# Tuning a minibinder against GTP pyrophosphokinase

The target is GTP pyrophosphokinase from Clostridiaceae.

Target sequence, possibly a single domain of the protein: MEKEFFFSLPFFERALTLATIKHAGQVDKGGRPYIMHVIRVMQGVEDDDEKIIALLHDLIEDTDFTLDDLKEYEFLDEIIDGVSLLTRDPEAGYMKYIENLSNNKKARNVKLSDLKDNQDHTRLKNPMTEEGQIRLEKYRAAEAYIRKIIKKEEKDKDKIGGKNE

Starting binder, 82 residues: MSEEFLEELVEKIPEVIKALKSSSDPSERAILLAKLRLLLRLLFKFLSGGSGGFEEFDPDDFDGDDERFNEEDAEEFLRMVA

Predicted complex (target, then binder):
């Protein structure tokens, strides 16, 4: 019954509604509503599917929501795959997680927006603690890796345009 | 409309949900459901406009007859998330 209400919504509105409700009452490190982080990440991407992935990207990690729930709400496989890639695998290291998602154009664009927002909020809380510095260095390394992959793909497209294979 | 307004908007949704959970008075519940419906319609309109901006809100853009998300839908939604 409640699923029938969600099925009446276009995917963007469906994702926004789910995120608003599931993150309700959650706060970021600065005490601000967590949903605002999610909205800023969504606003930092241009593609419609990327916006939907961004709205959903922390549901699995930060709420009781599961990948099976996303299937039950009828989100398309491409959206579910992006959210899955953006959810940490606890058995993998952070940079392996970044490497894996970097192979998916939509997931990596969402992650770039997420990294930008996370760096801003770390500064707003701004005790220059050793923990905060380590976290910022991790974010910068992830961002640099993703940008390197994008740049490599751009160079490879230029080579393919001139390639004789 | 500013990021501060959007933040106030998203903070009011949990407050209204909490008030609905504790209310049994039909008149009070009707007011709270209408408020929740308005908050969600504002949120959808503000964010689905496509520019990614915090555009100035214009009350004349609202239409009280949006049948896609009515008061009964809001009430059902609240039961689901309780």
């Amino acid at each position: 019954m409640e699923k029938e209400f969600f099925f009446s919504l276009p995917f963007f509105e469906r994702a926004l509604t789910l995120a608003t409700i599931k993150h309700a009452g959650q706060v970021d490190k600065g005490g601000r509503p967590y949903i605002m982080h999610v909205i800023r990440v969504m606003q930092g991407v241009e593609d419609d599917d990327e916006k939907i992935i961004a709205l959903l990207h922390d549901l699995i990690e930060d709420t009781d929501f599961t990948l099976d729930d996303l299937k039950e709400y009828e989100f398309l496989d491409e959206i579910i795959d992006g959210v899955s890639l953006l959810t940490r695998d606890p058995e993998a290291g952070y940079m392996k997680y970044i490497e894996n998602l970097s192979n998916n154009k939509k997931a990596r664009n969402v992650k770039l927006s997420d990294l930008k927002d996370n760096q801003d909020h770390t500064r707003l809380k701004n005790p220059m603690t050793e923990e905060g510095q380590i976290r910022l260095e991790k974010y910068r390394a992830a961002e640099a890796y993703i940008r390197k992959i994008i740049k490599k793909e751009e160079k490879d497209k230029d080579k393919i345009g001139g390639k004789n294979e | 409309m500013s990021e501060e307004f959007l933040e106030e908007l998203v903070e009011k949704i949990p407050e209204v949900i909490k008030a609905l959970k504790s209310s049994s008075d039909p008149s009070e519940r009707a007011i709270l459901l209408a408020k929740l419906r308005l908050l969600l319609r504002l949120l959808f309109k503000f964010l689905s406009g496509g520019s990614g901006g915090f555009e100035e809100f214009d009350p004349d853009d609202f239409d009280g007859d949006d049948e896609r998300f009515n008061e009964e839908d809001a009430e059902e939604f609240l039961r689901m998330v309780a």

All structures and outcomes here are computed predictions, not laboratory measurements.

## The three binder helices

Trial 1 makes the substitutions E7P in helix 1 and F44Y in helix 2, and the result is a poorer predicted binder. Binder E7 forms a salt bridge with target R32, while F44 rests against target E13, L16 and T17. Proline removes the charge and tends to disrupt helices, and tyrosine adds a hydroxyl that needs room. Either could be responsible, as the model cannot place the variant reliably. The starting design remains the parent, the running best on which each trial builds.

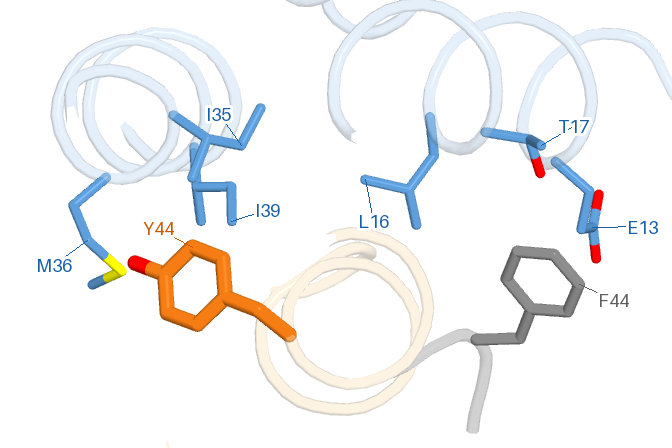
F44Y, overlaid on the parent's pose near target E13, L16 and T17, with the old side chain gray, the new one orange and target residues blue. Dashes in these pictures mark polar contacts in a single prediction; only those that persist from model to model count as bonds in the text.

Trial 2 pairs E11D in helix 1 with F77D in helix 3, and the predicted effect is neutral. The shorter D11 only grazes target P33, and D77 gives up the phenylalanine's contacts with target F5, F6, T17 and I21. The binder moves and brings its L40 against target F5, which may compensate. Neither substitution is kept.

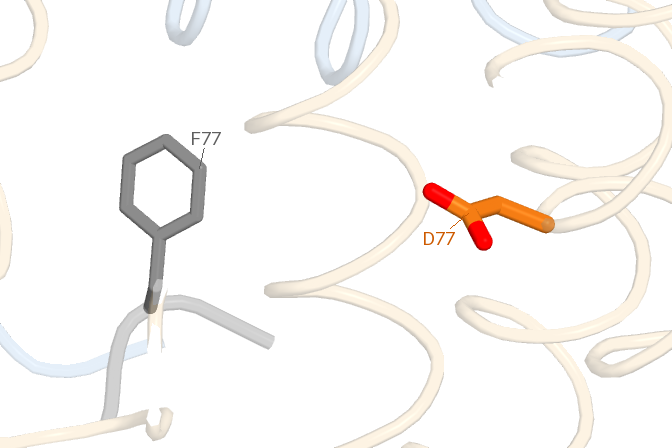
F77D, with the old binder overlaid on the new pose and no target residue near enough to draw.

Trial 3 tries P14D alone, which is predicted to boost binding greatly. Both residues lie against target A24, but binder I17 now reaches that alanine too. Proline lacks the backbone NH that a helix uses for hydrogen bonding, so replacing it may let helix 1 settle more comfortably. This variant becomes the parent.

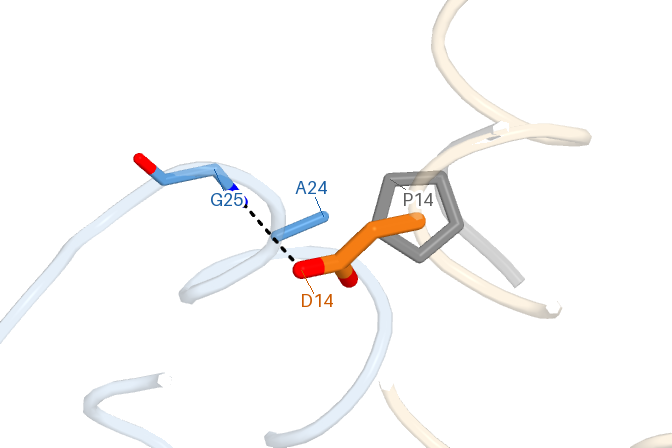
P14D beside target A24 and G25.

Trial 4 combines L6P, D14Y, F44M and S51L, and is far inferior by the score. Binder L6 sits against target M36 and I39, whereas P6 hardly reaches M36. Y14 adds contact with target T20, M44 keeps the same partners, and loop position 51 stays uninvolved. A new proline in helix 1 is a plausible culprit, though its effect is not isolated. The parent stands.

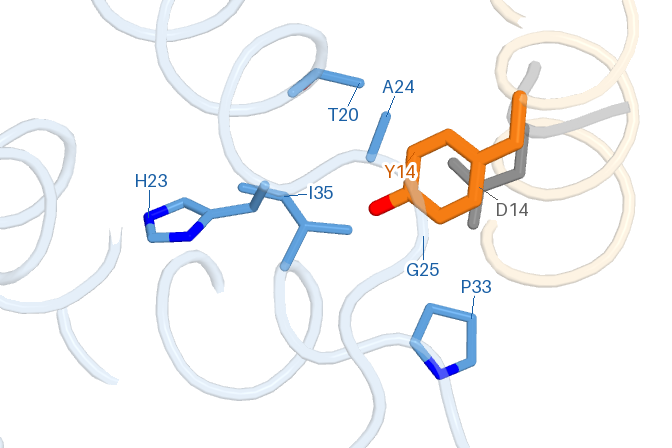
D14Y among target T20, H23, A24, G25, P33 and I35.

## Where helices 1 and 2 meet the target

With E7Q, L40D, L43T and L47W, trial 5 is much less likely to bind, by the model. In the parent, these helix 2 leucines together cover target L16, T20 and I39. A charge, a small polar group and a bulky ring may all fit that largely nonpolar surface poorly, and neutral Q7 cannot keep the salt bridge to target R32. No dependable placement emerges, and the variant is dropped.

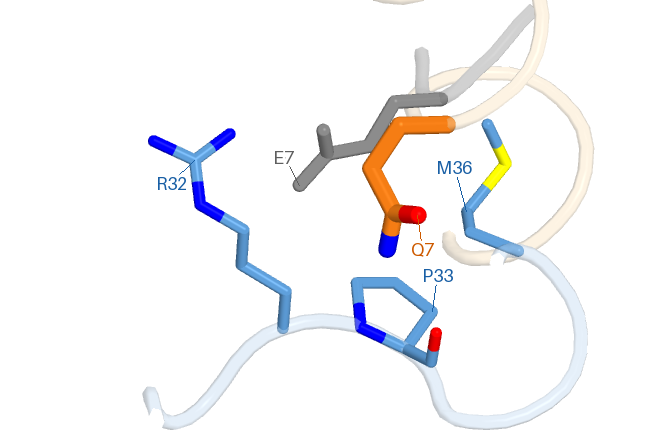
E7Q, overlaid on the parent's pose near target R32, P33 and M36.

Trial 6 introduces V10E, R37I, L43H and S51R, with a strongly negative predicted effect. Binder V10 nestles against target P33, I35 and M36, and L43 against target L16 and T20, while positions 37 and 51 have no consistent partners. Burying polar groups at 10 and 43 is the likely cost, although the variant's pose is too uncertain to confirm it. The parent is unchanged.

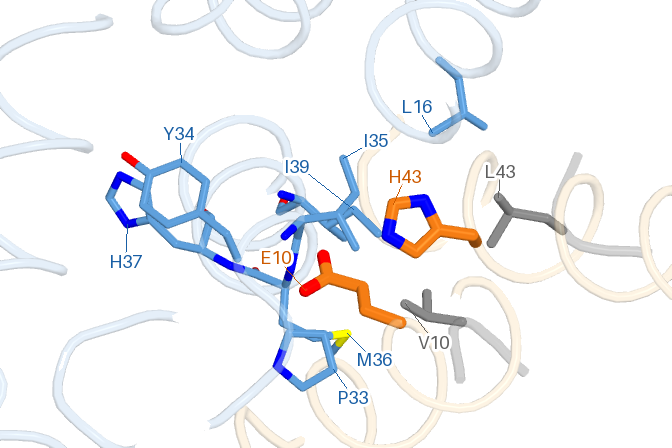
V10E and L43H, overlaid on the parent's pose near target residues including L16, P33, I35 and M36.

Trial 7, L40S with F54T, is predicted to diminish binding. Binder L40 leans on target T20, but the small serine only brushes target T17. Loop position 54 stays out of the interface. The binder repositions and its R37 meets target F5, apparently without making up the loss, so the pair is discarded.

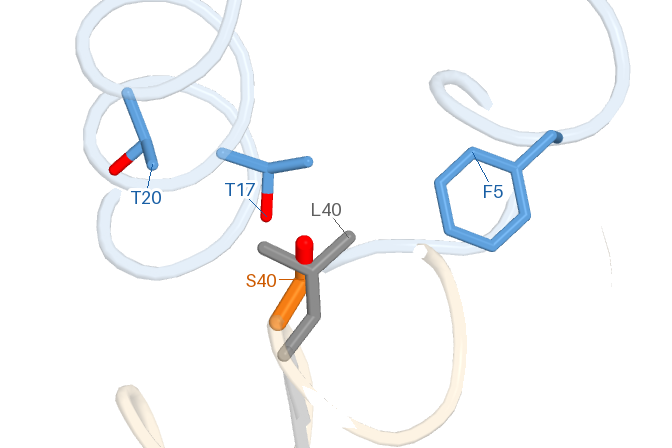
L40S with target F5, T17 and T20.

Trial 8 places L6E and I17V in helix 1 and comes out about level by the score. E6 retains target M36 but loses I39, and V17 retains target A24 but loses I21. Those losses do not explain a tie. The binder also adopts a different pose, so this says little about what the original pose tolerates. The parent stays.

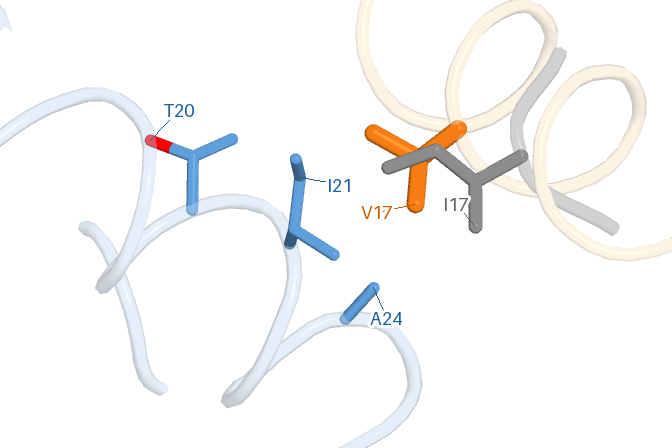
I17V with target T20, I21 and A24.

L6D, E7A, E11I and F54Y make trial 9 a far poorer predicted binder. D6 loses target M36 and I39, A7 loses the salt bridge to target R32, and neither I11 nor Y54 finds a lasting partner. As the binder moves, its E3 also slips off target M36. The start of helix 1 seems to have lost its hold, and nothing is carried forward.

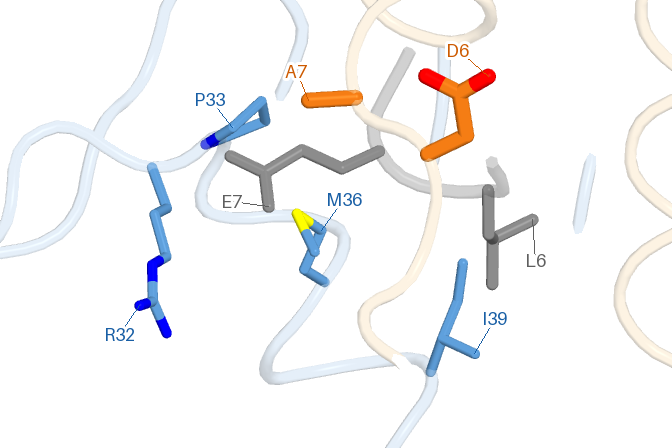
E7A and L6D near target R32, P33, M36 and I39.

Trial 10 makes I13F and L43Q, and is inferior by the score. The larger F13 meets target T20 just as isoleucine does, while Q43 keeps target L16 but lets go of T20. This suggests that a polar amide is a poor stand-in for leucine, though F13 could contribute. Both substitutions are dropped.

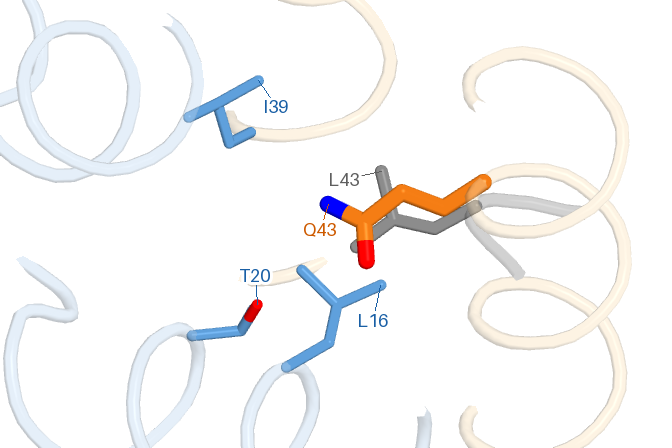
L43Q with target L16, T20 and I39.

## Around target L16, A24 and P33

Trial 11 brings F44I and F77L, and the predicted effect is positive. In helix 2, I44 stays against target E13 but loses the phenylalanine's contact with target L16. Position 77 has no persistent contact in either the current parent or the variant. Both sites remain hydrophobic, but the contacts do not account for the gain. The pair joins the parent.

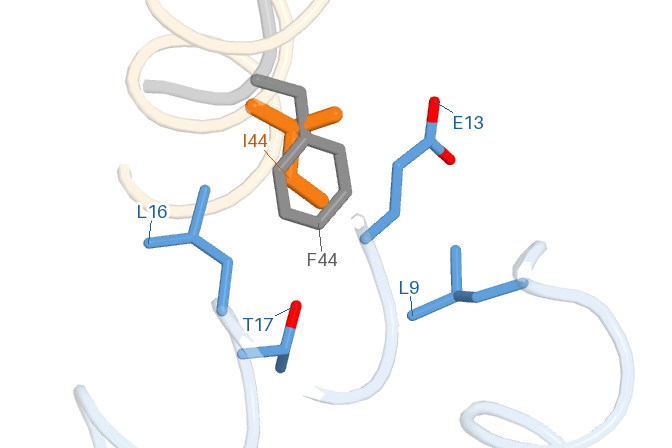
F44I with target L9, E13, L16 and T17.

Trial 12 tests E11R in helix 1 and leaves predicted binding about the same. Arginine lies more fully against target P33 than glutamate does, but it also brings a positive charge close to target R32. Better packing and repulsion may cancel out. The parent keeps E11.

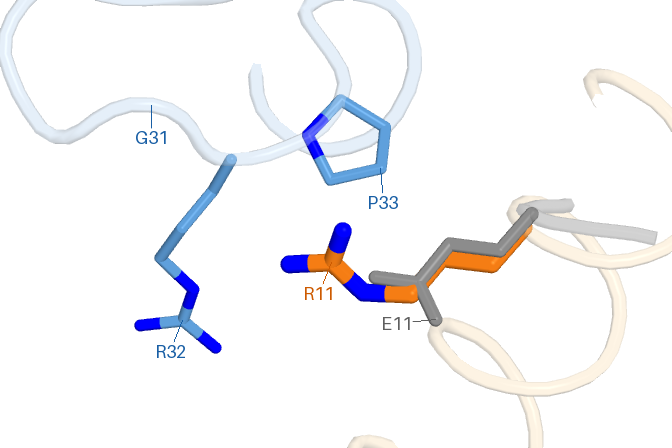
E11R beside target G31, R32 and P33.

In trial 13, L43A and E55M are predicted to diminish binding sharply. Alanine loses the leucine's contacts with target L16 and T20, while M55 in the loop picks up target F12. Because alanine is nonpolar and suits helices, the result hints that position 43 needs bulk as well. The variant is set aside.

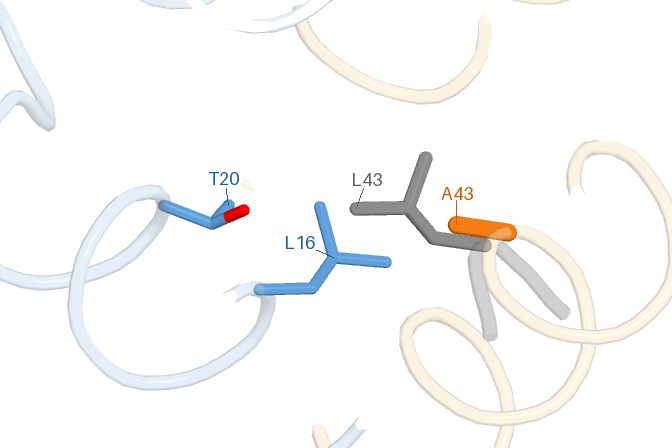
L43A opposite target L16 and T20.

Trial 14 combines D14P with L43I and is less likely to bind, by the model. The restored proline touches target A24 and G25, but binder I17 loses A24, reversing the change seen in trial 3. I43 only skims target L16, which binder I44 now contacts. Both the proline and isoleucine's branching near the backbone may play a part. The parent is retained.

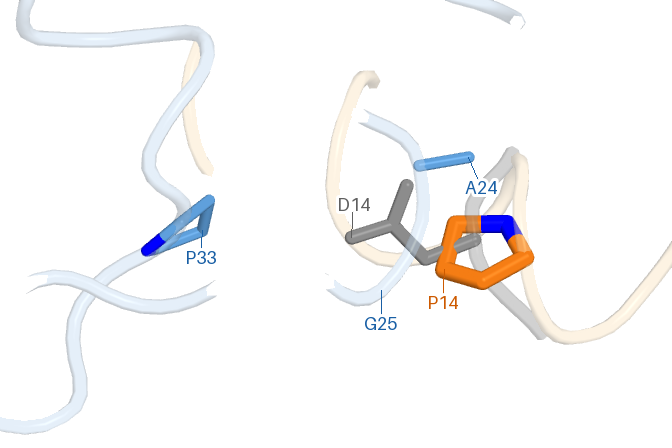
D14P near target A24, G25 and P33.

Trial 15 makes D14F alone and yields a poorer predicted binder. The ring keeps target A24 and adds target P33 and I35, so wider contact is no guarantee of improvement. Aspartate's advantage therefore seems to go beyond not being proline. Perhaps its small size or charge suits this site, and it stays in the parent.

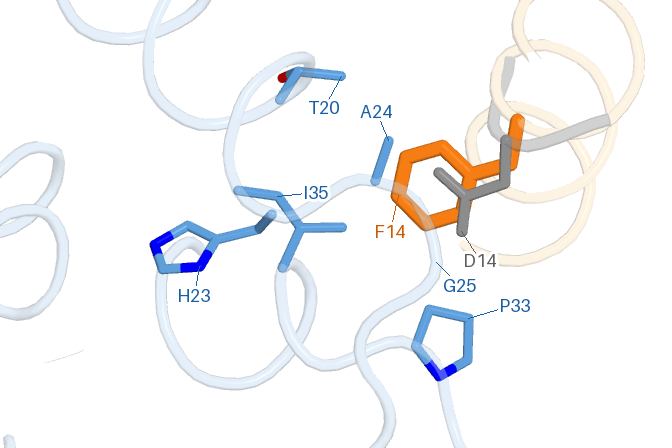
D14F among target T20, H23, A24, G25, P33 and I35.

## Helices 2 and 3 near target F5 and F12

Trial 16 carries L38I, L47A, S48Q and M80V, and is superior by the score. At the end of helix 2, A47 trades the leucine's contacts with target L16 and I39 for a backbone hydrogen bond to target Q43, perhaps because a smaller side chain allows a closer approach. In the adjoining loop, Q48 settles against target F12, which serine only grazes.

In helix 3, V80 engages target F6 and I21, a hydrophobic patch that methionine does not hold in the parent. Binder I44 also regains target L16, while I38 stays outside the interface. No single substitution can take the credit, and all four enter the parent.

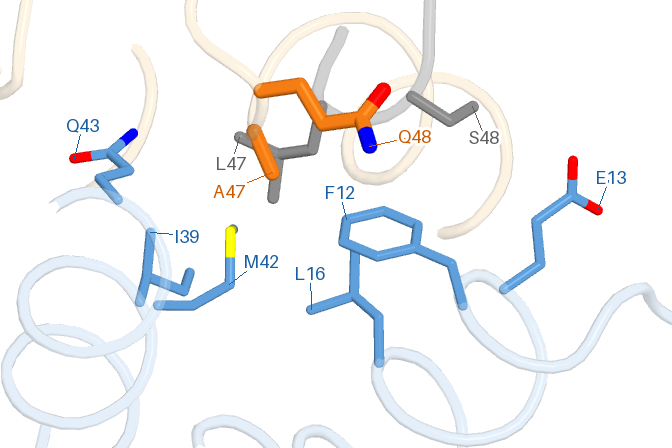
L47A and S48Q with target F12, E13, L16, I39, M42 and Q43.

Trial 17 makes R37H in helix 2 and D73A in helix 3, giving a better predicted binder. H37 rests against target F5, which arginine scarcely reaches, and A73 keeps its contact with the same ring. Binder R68 also joins in at F5, and binder E76 gains a hydrogen bond to the backbone of target F6. A ring and a methyl group may be better neighbors for phenylalanine than the charges they replace, and alanine may steady helix 3. Both substitutions are kept.

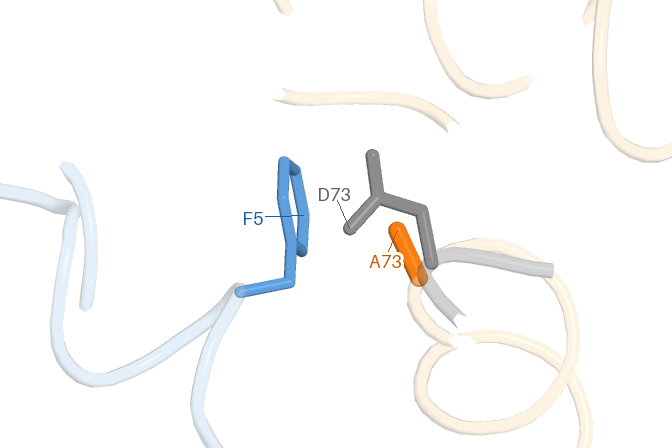
D73A beside target F5.

## The whole interface

The design from trial 17 is the best overall, a far better predicted binder than the start, with a confidently modelled interface. It carries P14D, R37H, L38I, F44I, L47A, S48Q, D73A, F77L and M80V.

Final sequence: MSEEFLEELVEKIDEVIKALKSSSDPSERAILLAKLHILLRLLIKFAQGGSGGFEEFDPDDFDGDDERFNEEAAEELLRVVA

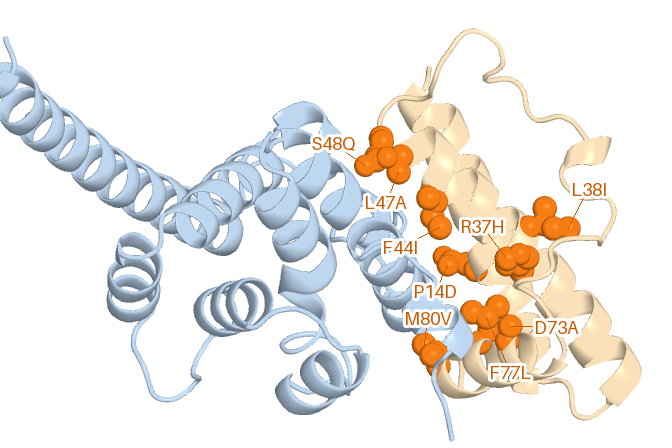
The final complex, with the target pale blue, the binder pale orange and side chains that differ from the start as orange spheres.

Along binder helix 1, the predictions favor acidic E3 and E7 opposite target R40 and R32, with hydrophobic L6 and V10 covering target P33, I35 and M36. Farther along, binder I13 and I17 lie against target T20, I21 and A24. Position 14 offers the clearest evidence, since single substitutions put aspartate ahead of both proline and phenylalanine.

In helix 2, they favor leucines at 40 and 43 over target L16, T17 and T20. Every variant that replaces L43 fares worse, though always alongside other changes. Also on the evidence of grouped substitutions, they favor an aliphatic residue at 44, a small one at 47 near target Q43, and glutamine at loop position 48 against target F12.

Around target F5, F6 and I21, the preferred surface is largely uncharged, built from binder H37, F69, A73, L77, V80 and V81, with E76 supplying hydrogen bonds to the target backbone.

The predictions argue against proline in helix 1, an aromatic ring at 14, losing the charge at 7, and polar or undersized side chains at 10, 40 and 43.